# Tuning a nanobody against a plasmid stabilization system protein

A phenylalanine on a β-strand stood out at the site, an aromatic ring in the company of aliphatic and charged side chains. It belonged to the target, a plasmid stabilization system protein from Planctomycetia, and the binder was a nanobody (VHH).

Target sequence: MPRLRYSAESKEDLKQIARFIARDKPGAAHQWVQKLREKCRLVAEHPDVGDARPELGNRIRSTYVGSSVIFFRRIEGFLEIARVIRGDVDEPQI

Starting binder sequence: QVQLVESGGGMVQPGGSLRLSCAASGFTFSNYGMSWVRRAPGKGPEWVSYIFARTGITLYADSVKGRFTISRDNAKNTLYLQMNSLKPEDTALYYCARYNGREGKYDYWGQGTQVTVSS

Co-folded model of the target and the binder:
Amino acid sequence: MPRLRYSAESKEDLKQIARFIARDKPGAAHQWVQKLREKCRLVAEHPDVGDARPELGNRIRSTYVGSSVIFFRRIEGFLEIARVIRGDVDEPQI
Amino acid sequence: QVQLVESGGGMVQPGGSLRLSCAASGFTFSNYGMSWVRRAPGKGPEWVSYIFARTGITLYADSVKGRFTISRDNAKNTLYLQMNSLKPEDTALYYCARYNGREGKYDYWGQGTQVTVSS
């Protein structure tokens, strides 16, 4: 079973997302971060999901969880979560 | 009319630092994600770092993480790369590149600035 790993940057990303939501709805912040972590586990089991992002290096892929985008890559024996970003701030595709 | 002009390269000893700049003109700089890409002698291009247009969130290649810092000043239409703890393997021609989200690729490149780290 590939081990899921969070980069230092992605750990901080999750904290900032939680803080942003918790300003108004503390219970929703916990629930949303739990959804993000659950998706990350699924990505570790099915690392080919989402879209390749070759512009960010040849190993980065991305996938959506609601309005958030998870950036991830495969490393020897691990699936690493590189960044987690609110999707409303992703780069325009058009 | 789109122009990207890199500067700040030079010769430096291992362990030294350099700060590269990329002056952008002819487009709305703040709407575009930007990268640094380098080409070492005898090698193909190697992506170094990316910065998002709006959030300023950054990504780095493993080879430079912890040593290089990408940043942007949207008011000055300028992209930067602070390079610390330089190694001989960082010797390369460094390009800035504009990411085009509609095409899914980098559409404009500068001419590059040479960084040489002598061992």
């Amino acid at each position: 079973m590939p081990r899921l790993r969070y980069s230092a940057e992605s750990k901080e990303d999750l904290k900032q997302i939680a803080r942003f939501i918790a300003r108004d709805k503390p219970g929703a912040a916990h629930q949303w971060v739990q959804k993000l972590r659950e998706k990350c586990r699924l990505v570790a089991e099915h690392p080919d999901v989402g879209d390749a992002r070759p512009e960010l290096g040849n190993r980065i892929r991305s996938t959506y969880v609601g309005s958030s985008v998870i950036f991830f890559r495969r490393i020897e024996g691990f699936l690493e979560i590189a960044r987690v970003i609110r999707g409303d701030v992703d780069e325009p595709q058009i | 009319q789109v122009q990207l002009v890199e500067s700040g390269g030079g010769m430096v000893q291992p362990g030294g630092s350099l700060r590269l700049s990329c002056a952008a003109s002819g487009f709305t700089f703040s709407n575009y994600g930007m990268s640094w890409v380098r080409r070492a002698p005898g090698k193909g291009p190697e992506w170094v770092s990316y910065i998002f247009a709006r959030t300023g969130i950054t990504l780095y290649a493993d080879s430079v993480k912890g040593r290089f810092t990408i940043s942007r000043d949207n008011a000055k239409n300028t992209l930067y790369l602070q390079m610390n703890s330089l190694k001989p393997e960082d010797t390369a021609l460094y390009y800035c590149a504009r990411y085009n989200g509609r095409e899914g690729k980098y559409d404009y490149w500068g001419q590059g600035t040479q960084v040489t780290v002598s061992s």

All structures and binding effects described here were computed, and none is an experimental finding. Each trial made one substitution in the baseline, meaning the best design up to that point, and was judged against it. Residues are numbered sequentially along each chain, without an antibody numbering scheme.

## The CDR1 and CDR2 loops

In the first trial, Ser35 to Trp in the binder's CDR1 was predicted to be a setback. Neither the starting design nor the variant could be placed reliably on the target, so no contacts could explain the effect of the much larger side chain. Ser35 stayed.

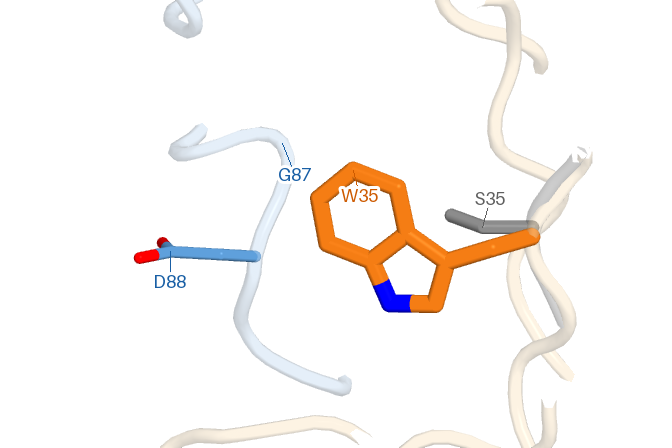
Ser35 to Trp near target Gly87 and Asp88, with the old binder laid onto the new pose, the old side chain in gray, the new one in orange and target residues in blue. Dashes in these pictures mark polar contacts in a single prediction; some don't hold up in repeat predictions, and the text doesn't count them.

With Phe52 changed to Glu in CDR2, the binder was expected to underperform the baseline. An aromatic ring gave way to a carboxylate, but the binding mode was uncertain both before and after, leaving the cause open. Phe52 was retained.

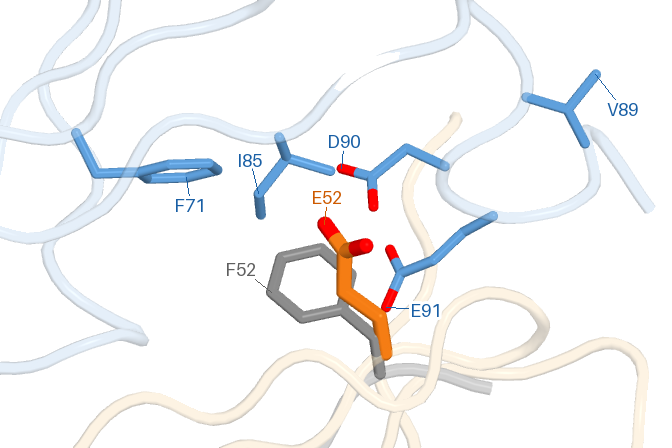
Phe52 to Glu, shown with target Phe71, Ile85, Val89, Asp90 and Glu91.

For Ile57 to Val, also in CDR2, the call was that predicted binding rose sharply. A well-defined complex emerged, with the valine resting against target Arg83 and Ile85, both strand residues. Valine keeps the branched shape of isoleucine with one carbon fewer, so it may have fitted a space too tight for the longer chain, although there were no reliable earlier contacts to compare. This variant became the baseline.

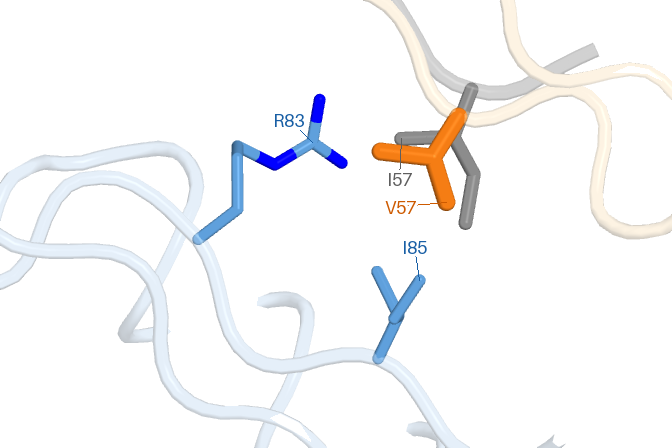
Ile57 to Val beside target Arg83 and Ile85.

## CDR3, CDR2 and the target's C-terminal stretch

Modelled in complex with the target, the Tyr99 to Glu variant appeared to be a far weaker binder. This CDR3 tyrosine had lain against target Glu55 and hydrogen-bonded to it, whereas the variant had no dependable placement. Putting one carboxylate next to another probably replaced an attraction with a repulsion, and Tyr99 was kept.

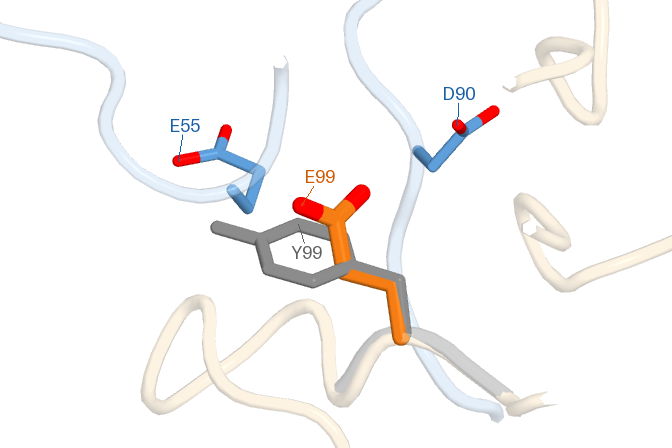
Tyr99 to Glu near target Glu55 and Asp90, with the variant laid onto the earlier design's pose.

When binding was computed for Thr55 to Gly in CDR2, the result was a large loss relative to the baseline. The threonine had only grazed target Arg86, yet without it the complex became uncertain. So slight a contact did not explain the loss; glycine's flexibility may have loosened the loop. Thr55 remained.

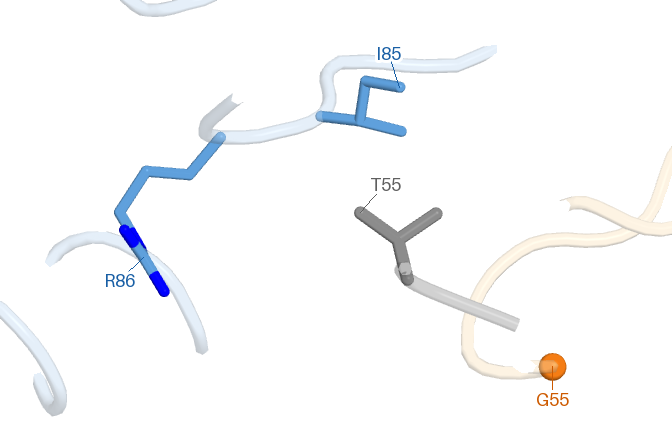
Thr55 to Gly near target Ile85 and Arg86, with the variant overlaid on the earlier pose.

Arg54 to Ile, next door in CDR2, was a likely setback by prediction. The arginine had merely brushed target Asp90 and Glu91. The isoleucine settled against target Val89 and Asp90, and binder Tyr32 gained contact with target Ile94. The added packing did not account for the decline, which might have reflected the removal of a positive charge near two acidic residues. The substitution was dropped.

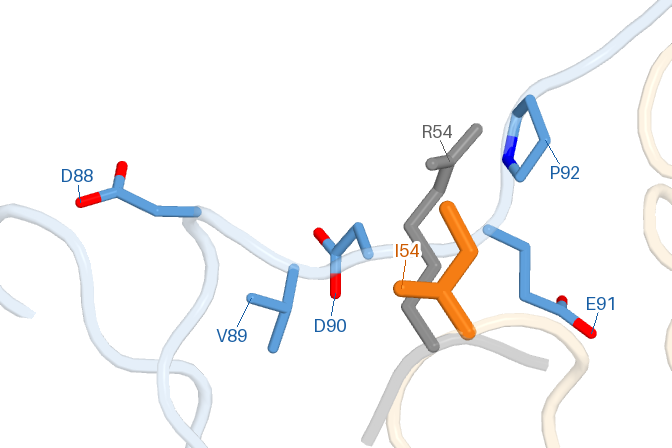
Arg54 to Ile alongside the target stretch from Asp88 to Pro92.

With Arg102 changed to Tyr in CDR3, the binder was expected to fall far short of the baseline. The arginine had leaned on Ile94, the target's last residue, while the variant found no convincing binding mode. A rigid ring may have been harder to accommodate than a flexible, charged chain. The baseline stood.

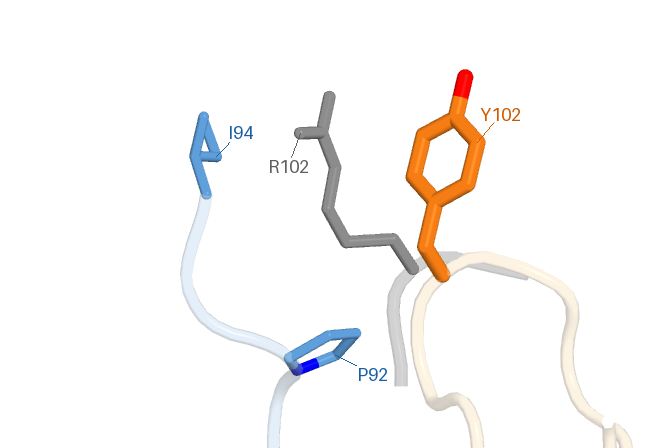
Arg102 to Tyr near target Pro92 and Ile94.

The call for Phe52 to Lys in CDR2 was that computed binding dropped steeply. In the baseline, the ring sat against target Phe71, Ile85 and Asp90; with lysine, the binder's position became unclear. Although lysine could in principle pair with the aspartate, its charge was probably a poor match for the two hydrophobic neighbours. Phe52 stayed.

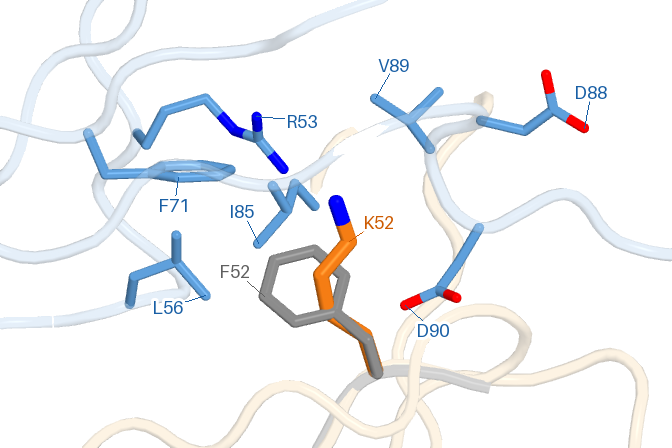
Phe52 to Lys, laid onto the earlier pose, among target residues including Leu56, Phe71, Ile85 and Asp90.

In the modelled complex, the Arg102 to Val variant looked like a weaker binder. Valine preserved this CDR3 position's contact with target Ile94, and binder Tyr32 also reached that residue, so the contacts offered no clear cause. Together with the tyrosine result, this suggested that arginine's length or charge contributed something beyond packing. Arg102 was kept.

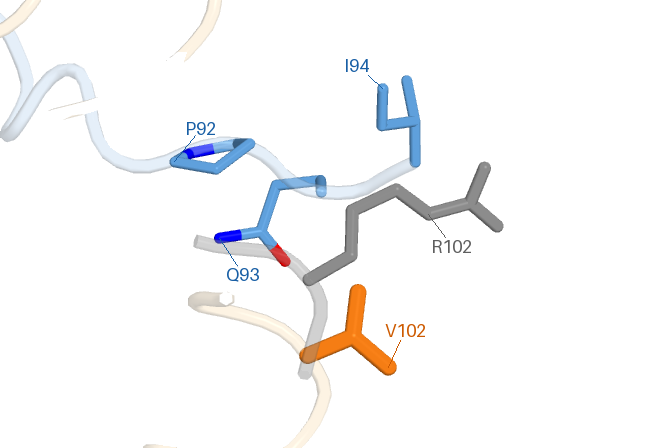
Arg102 to Val with target Pro92, Gln93 and Ile94.

## Around target Asp51, Glu55 and Leu56

Binding was next computed for Gly104 to Arg in CDR3, and the result was a gain over the baseline. Glycine had made no consistent contact with the target. The arginine formed a salt bridge with target Asp51 and lay against target Arg53, while binder Tyr99 gained a hydrogen bond to that same Arg53. Two positive charges now sat close together, but the new interactions apparently outweighed that cost. Arg104 joined Val57 in the baseline.

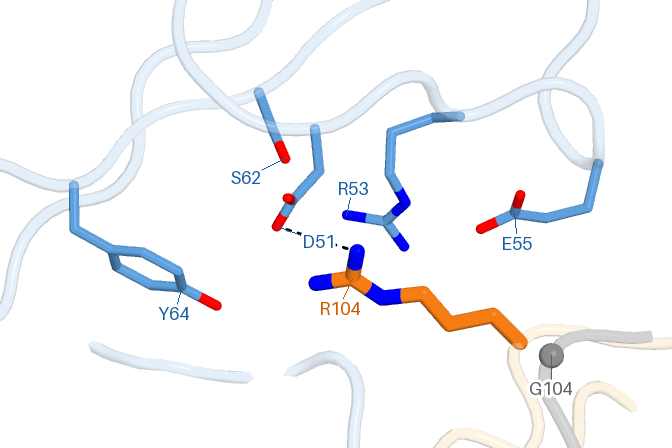
Gly104 to Arg with target Asp51, Arg53, Glu55, Ser62 and Tyr64.

Phe52 to Val in CDR2 was predicted to be a major setback. The ring's contacts with target Phe71, Ile85 and Asp90 gave way to an ill-defined complex. Hydrophobic character alone seemed insufficient, perhaps because a short side chain could not span those residues. The substitution was set aside.

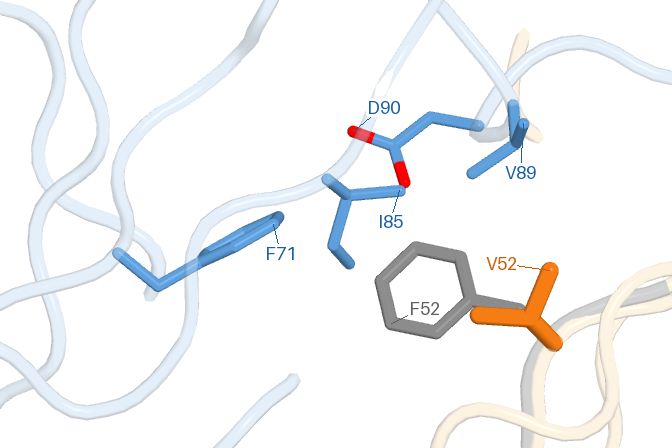
Phe52 to Val, overlaid on the earlier pose, with target Phe71, Ile85, Val89 and Asp90.

With Leu59 changed to Lys in CDR2, the binder was expected to trail the baseline by a wide margin. Leucine had nestled against target Leu56 and Arg83, and the variant could not be positioned with confidence. A positive charge plausibly suited neither the nonpolar leucine nor the like-charged arginine. Leu59 was retained.

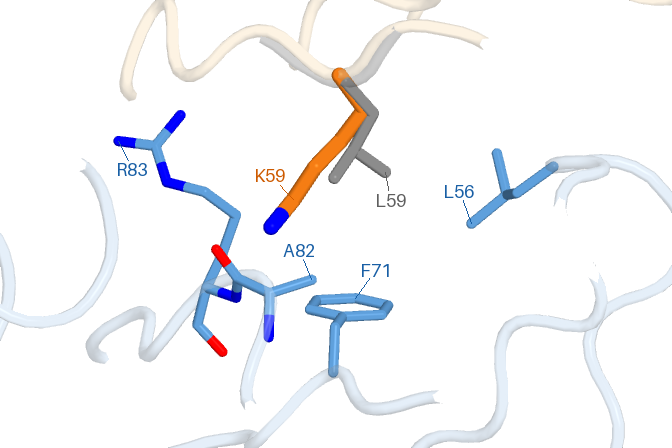
Leu59 to Lys, laid onto the earlier pose, near target Leu56, Phe71, Ala82 and Arg83.

For Arg104 to Leu in CDR3, the call was a steep fall in predicted binding. The arginine had paired with target Asp51 and rested on target Arg53, but with leucine no reliable arrangement remained. Leucine can pack but cannot form a salt bridge, which supported the inference that charge mattered here more than simply filling the space glycine had left. Arg104 stayed.

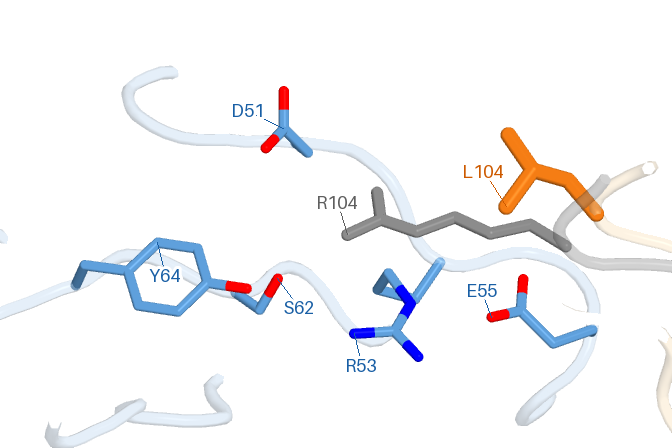
Arg104 to Leu with target Asp51, Arg53, Glu55, Ser62 and Tyr64.

Modelled with the target, the Phe52 to Asn variant seemed a much weaker binder. The CDR2 ring had covered target Phe71, Ile85 and Asp90, and its replacement left the binding mode unresolved. A small polar amide presumably offered too little nonpolar surface, even without the burden of a charge. The baseline was unchanged.

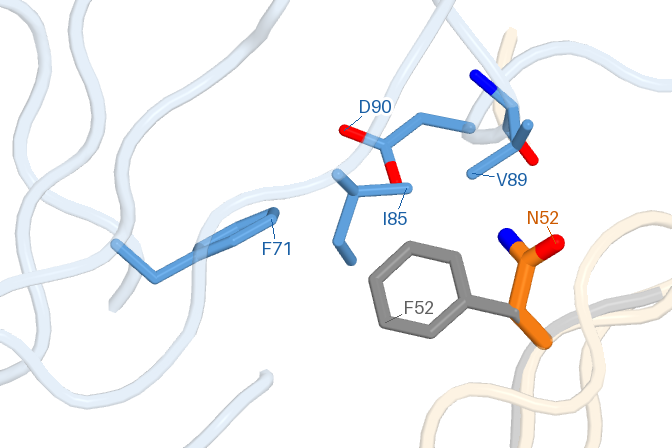
Phe52 to Asn, overlaid on the earlier pose, with target Phe71, Ile85, Val89 and Asp90.

For Tyr99 to Pro in CDR3, computed binding showed a large loss relative to the baseline. Tyrosine had hydrogen-bonded to target Arg53 and Glu55 and packed against Glu55 and Asp90. Proline kept only the packing with Glu55, and the binder shifted on the target. In the new position, binder Arg104 gained contact with target Pro54 and a salt bridge to target Glu55. These apparently could not make up for the lost hydrogen bonds or proline's constraint on the backbone, so Tyr99 remained.

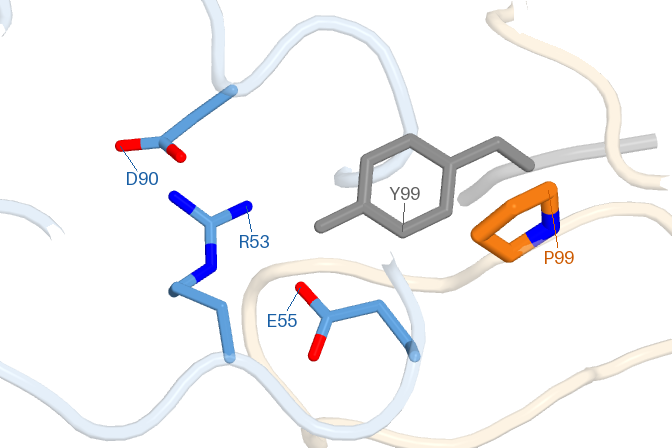
Tyr99 to Pro beside target Arg53, Glu55 and Asp90.

## CDR2 facing target Phe71 and Asp90

Phe52 to Trp was predicted to be an improvement. Tryptophan kept the contacts with target Phe71, Ile85 and Asp90, reached target Leu56 and hydrogen-bonded to target Glu91. Elsewhere, binder Leu59 traded its contact with target Arg83 for one with Ile60, and binder Lys65 gained a salt bridge to target Glu9.

The indole's broad face and NH donor seemed well suited to a hydrophobic patch with an acidic edge. A need for a large aromatic surface would also fit the poorer predictions for Glu, Lys, Val and Asn at this position. Trp52 entered the baseline.

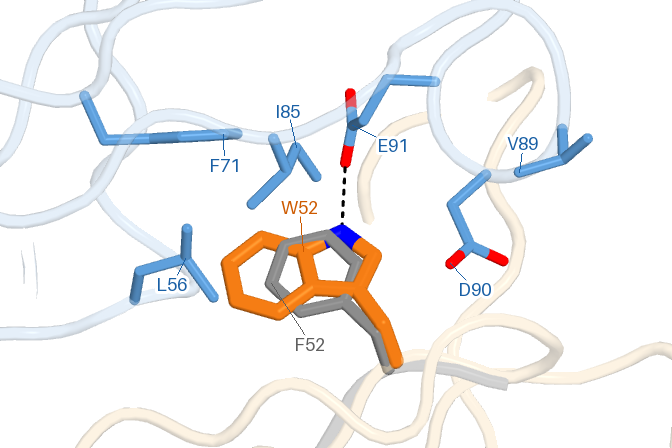
Phe52 to Trp with target Leu56, Phe71, Ile85, Val89, Asp90 and Glu91.

With Arg54 changed to Gly, the binder was expected to track the baseline closely. By now the arginine lay against target Val89 and Asp90 and made a backbone hydrogen bond to Asp90, whereas glycine only skimmed both residues. The thinner contacts did not explain the even result. Positive charge seemed dispensable here, so the earlier loss with isoleucine may instead have come from its branched shape, though that trial used a different baseline. Arg54 was kept.

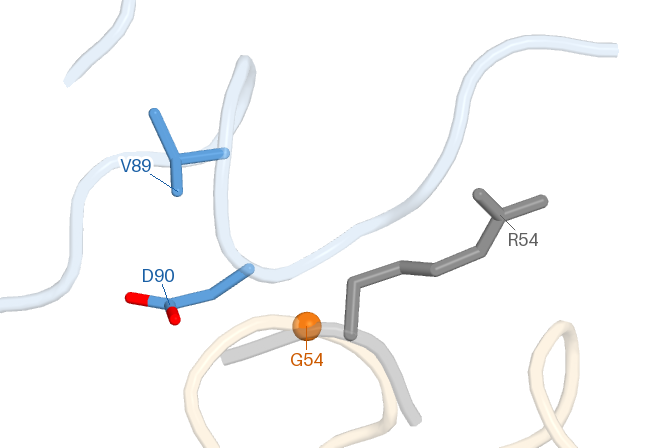
Arg54 to Gly near target Val89 and Asp90.

## The whole interface

The best design carried Ile57 to Val, Gly104 to Arg and Phe52 to Trp. It was predicted to bind far better than the start, and its interface was modelled with confidence.

Final binder sequence: QVQLVESGGGMVQPGGSLRLSCAASGFTFSNYGMSWVRRAPGKGPEWVSYIWARTGVTLYADSVKGRFTISRDNAKNTLYLQMNSLKPEDTALYYCARYNGRERKYDYWGQGTQVTVSS

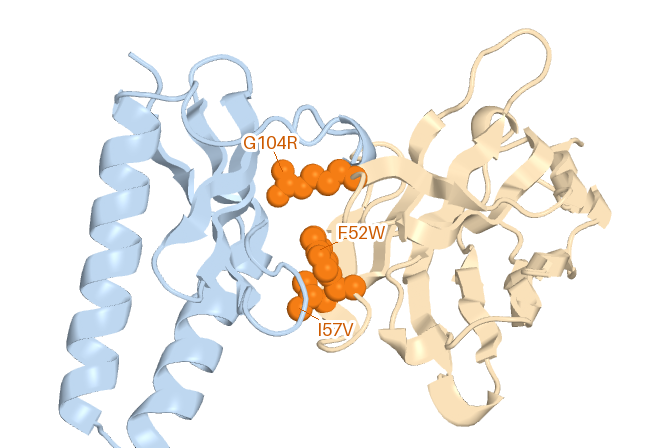
The whole final complex, with the target in pale blue, the binder in pale orange and the side chains that differ from the start as orange spheres.

The predictions favored a binder whose CDR2 covered the target's hydrophobic residues. That meant a large aromatic at position 52, preferably Trp, over target Leu56, Phe71 and Ile85, a compact Val at 57 against target Arg83 and Ile85, and a nonpolar Leu at 59. In CDR3, they favored Tyr at 99 to hydrogen-bond with target Arg53 and Glu55, and Arg at 104 to pair with target Asp51. Binder Arg102 was also worth keeping, as was Thr55, which hydrogen-bonded to target Asp90 in the final model.

Other contacts came from positions that were never varied. Binder Trp47 and Tyr50 lay against target Leu56, binder Tyr106 met target Glu55, and framework residues Asp62 and Lys65 formed salt bridges with target Arg73 and Glu9, respectively.

The choices to avoid, by these predictions, were small or charged side chains at binder position 52, Lys at 59, Glu or Pro at 99, and Gly or Leu at 104. Trp at 35, Ile at 54 or 57, and Tyr or Val at 102 were also disfavored. Glycine was tolerated at 54 but costly at 55, so even neighbouring positions in one loop had different needs.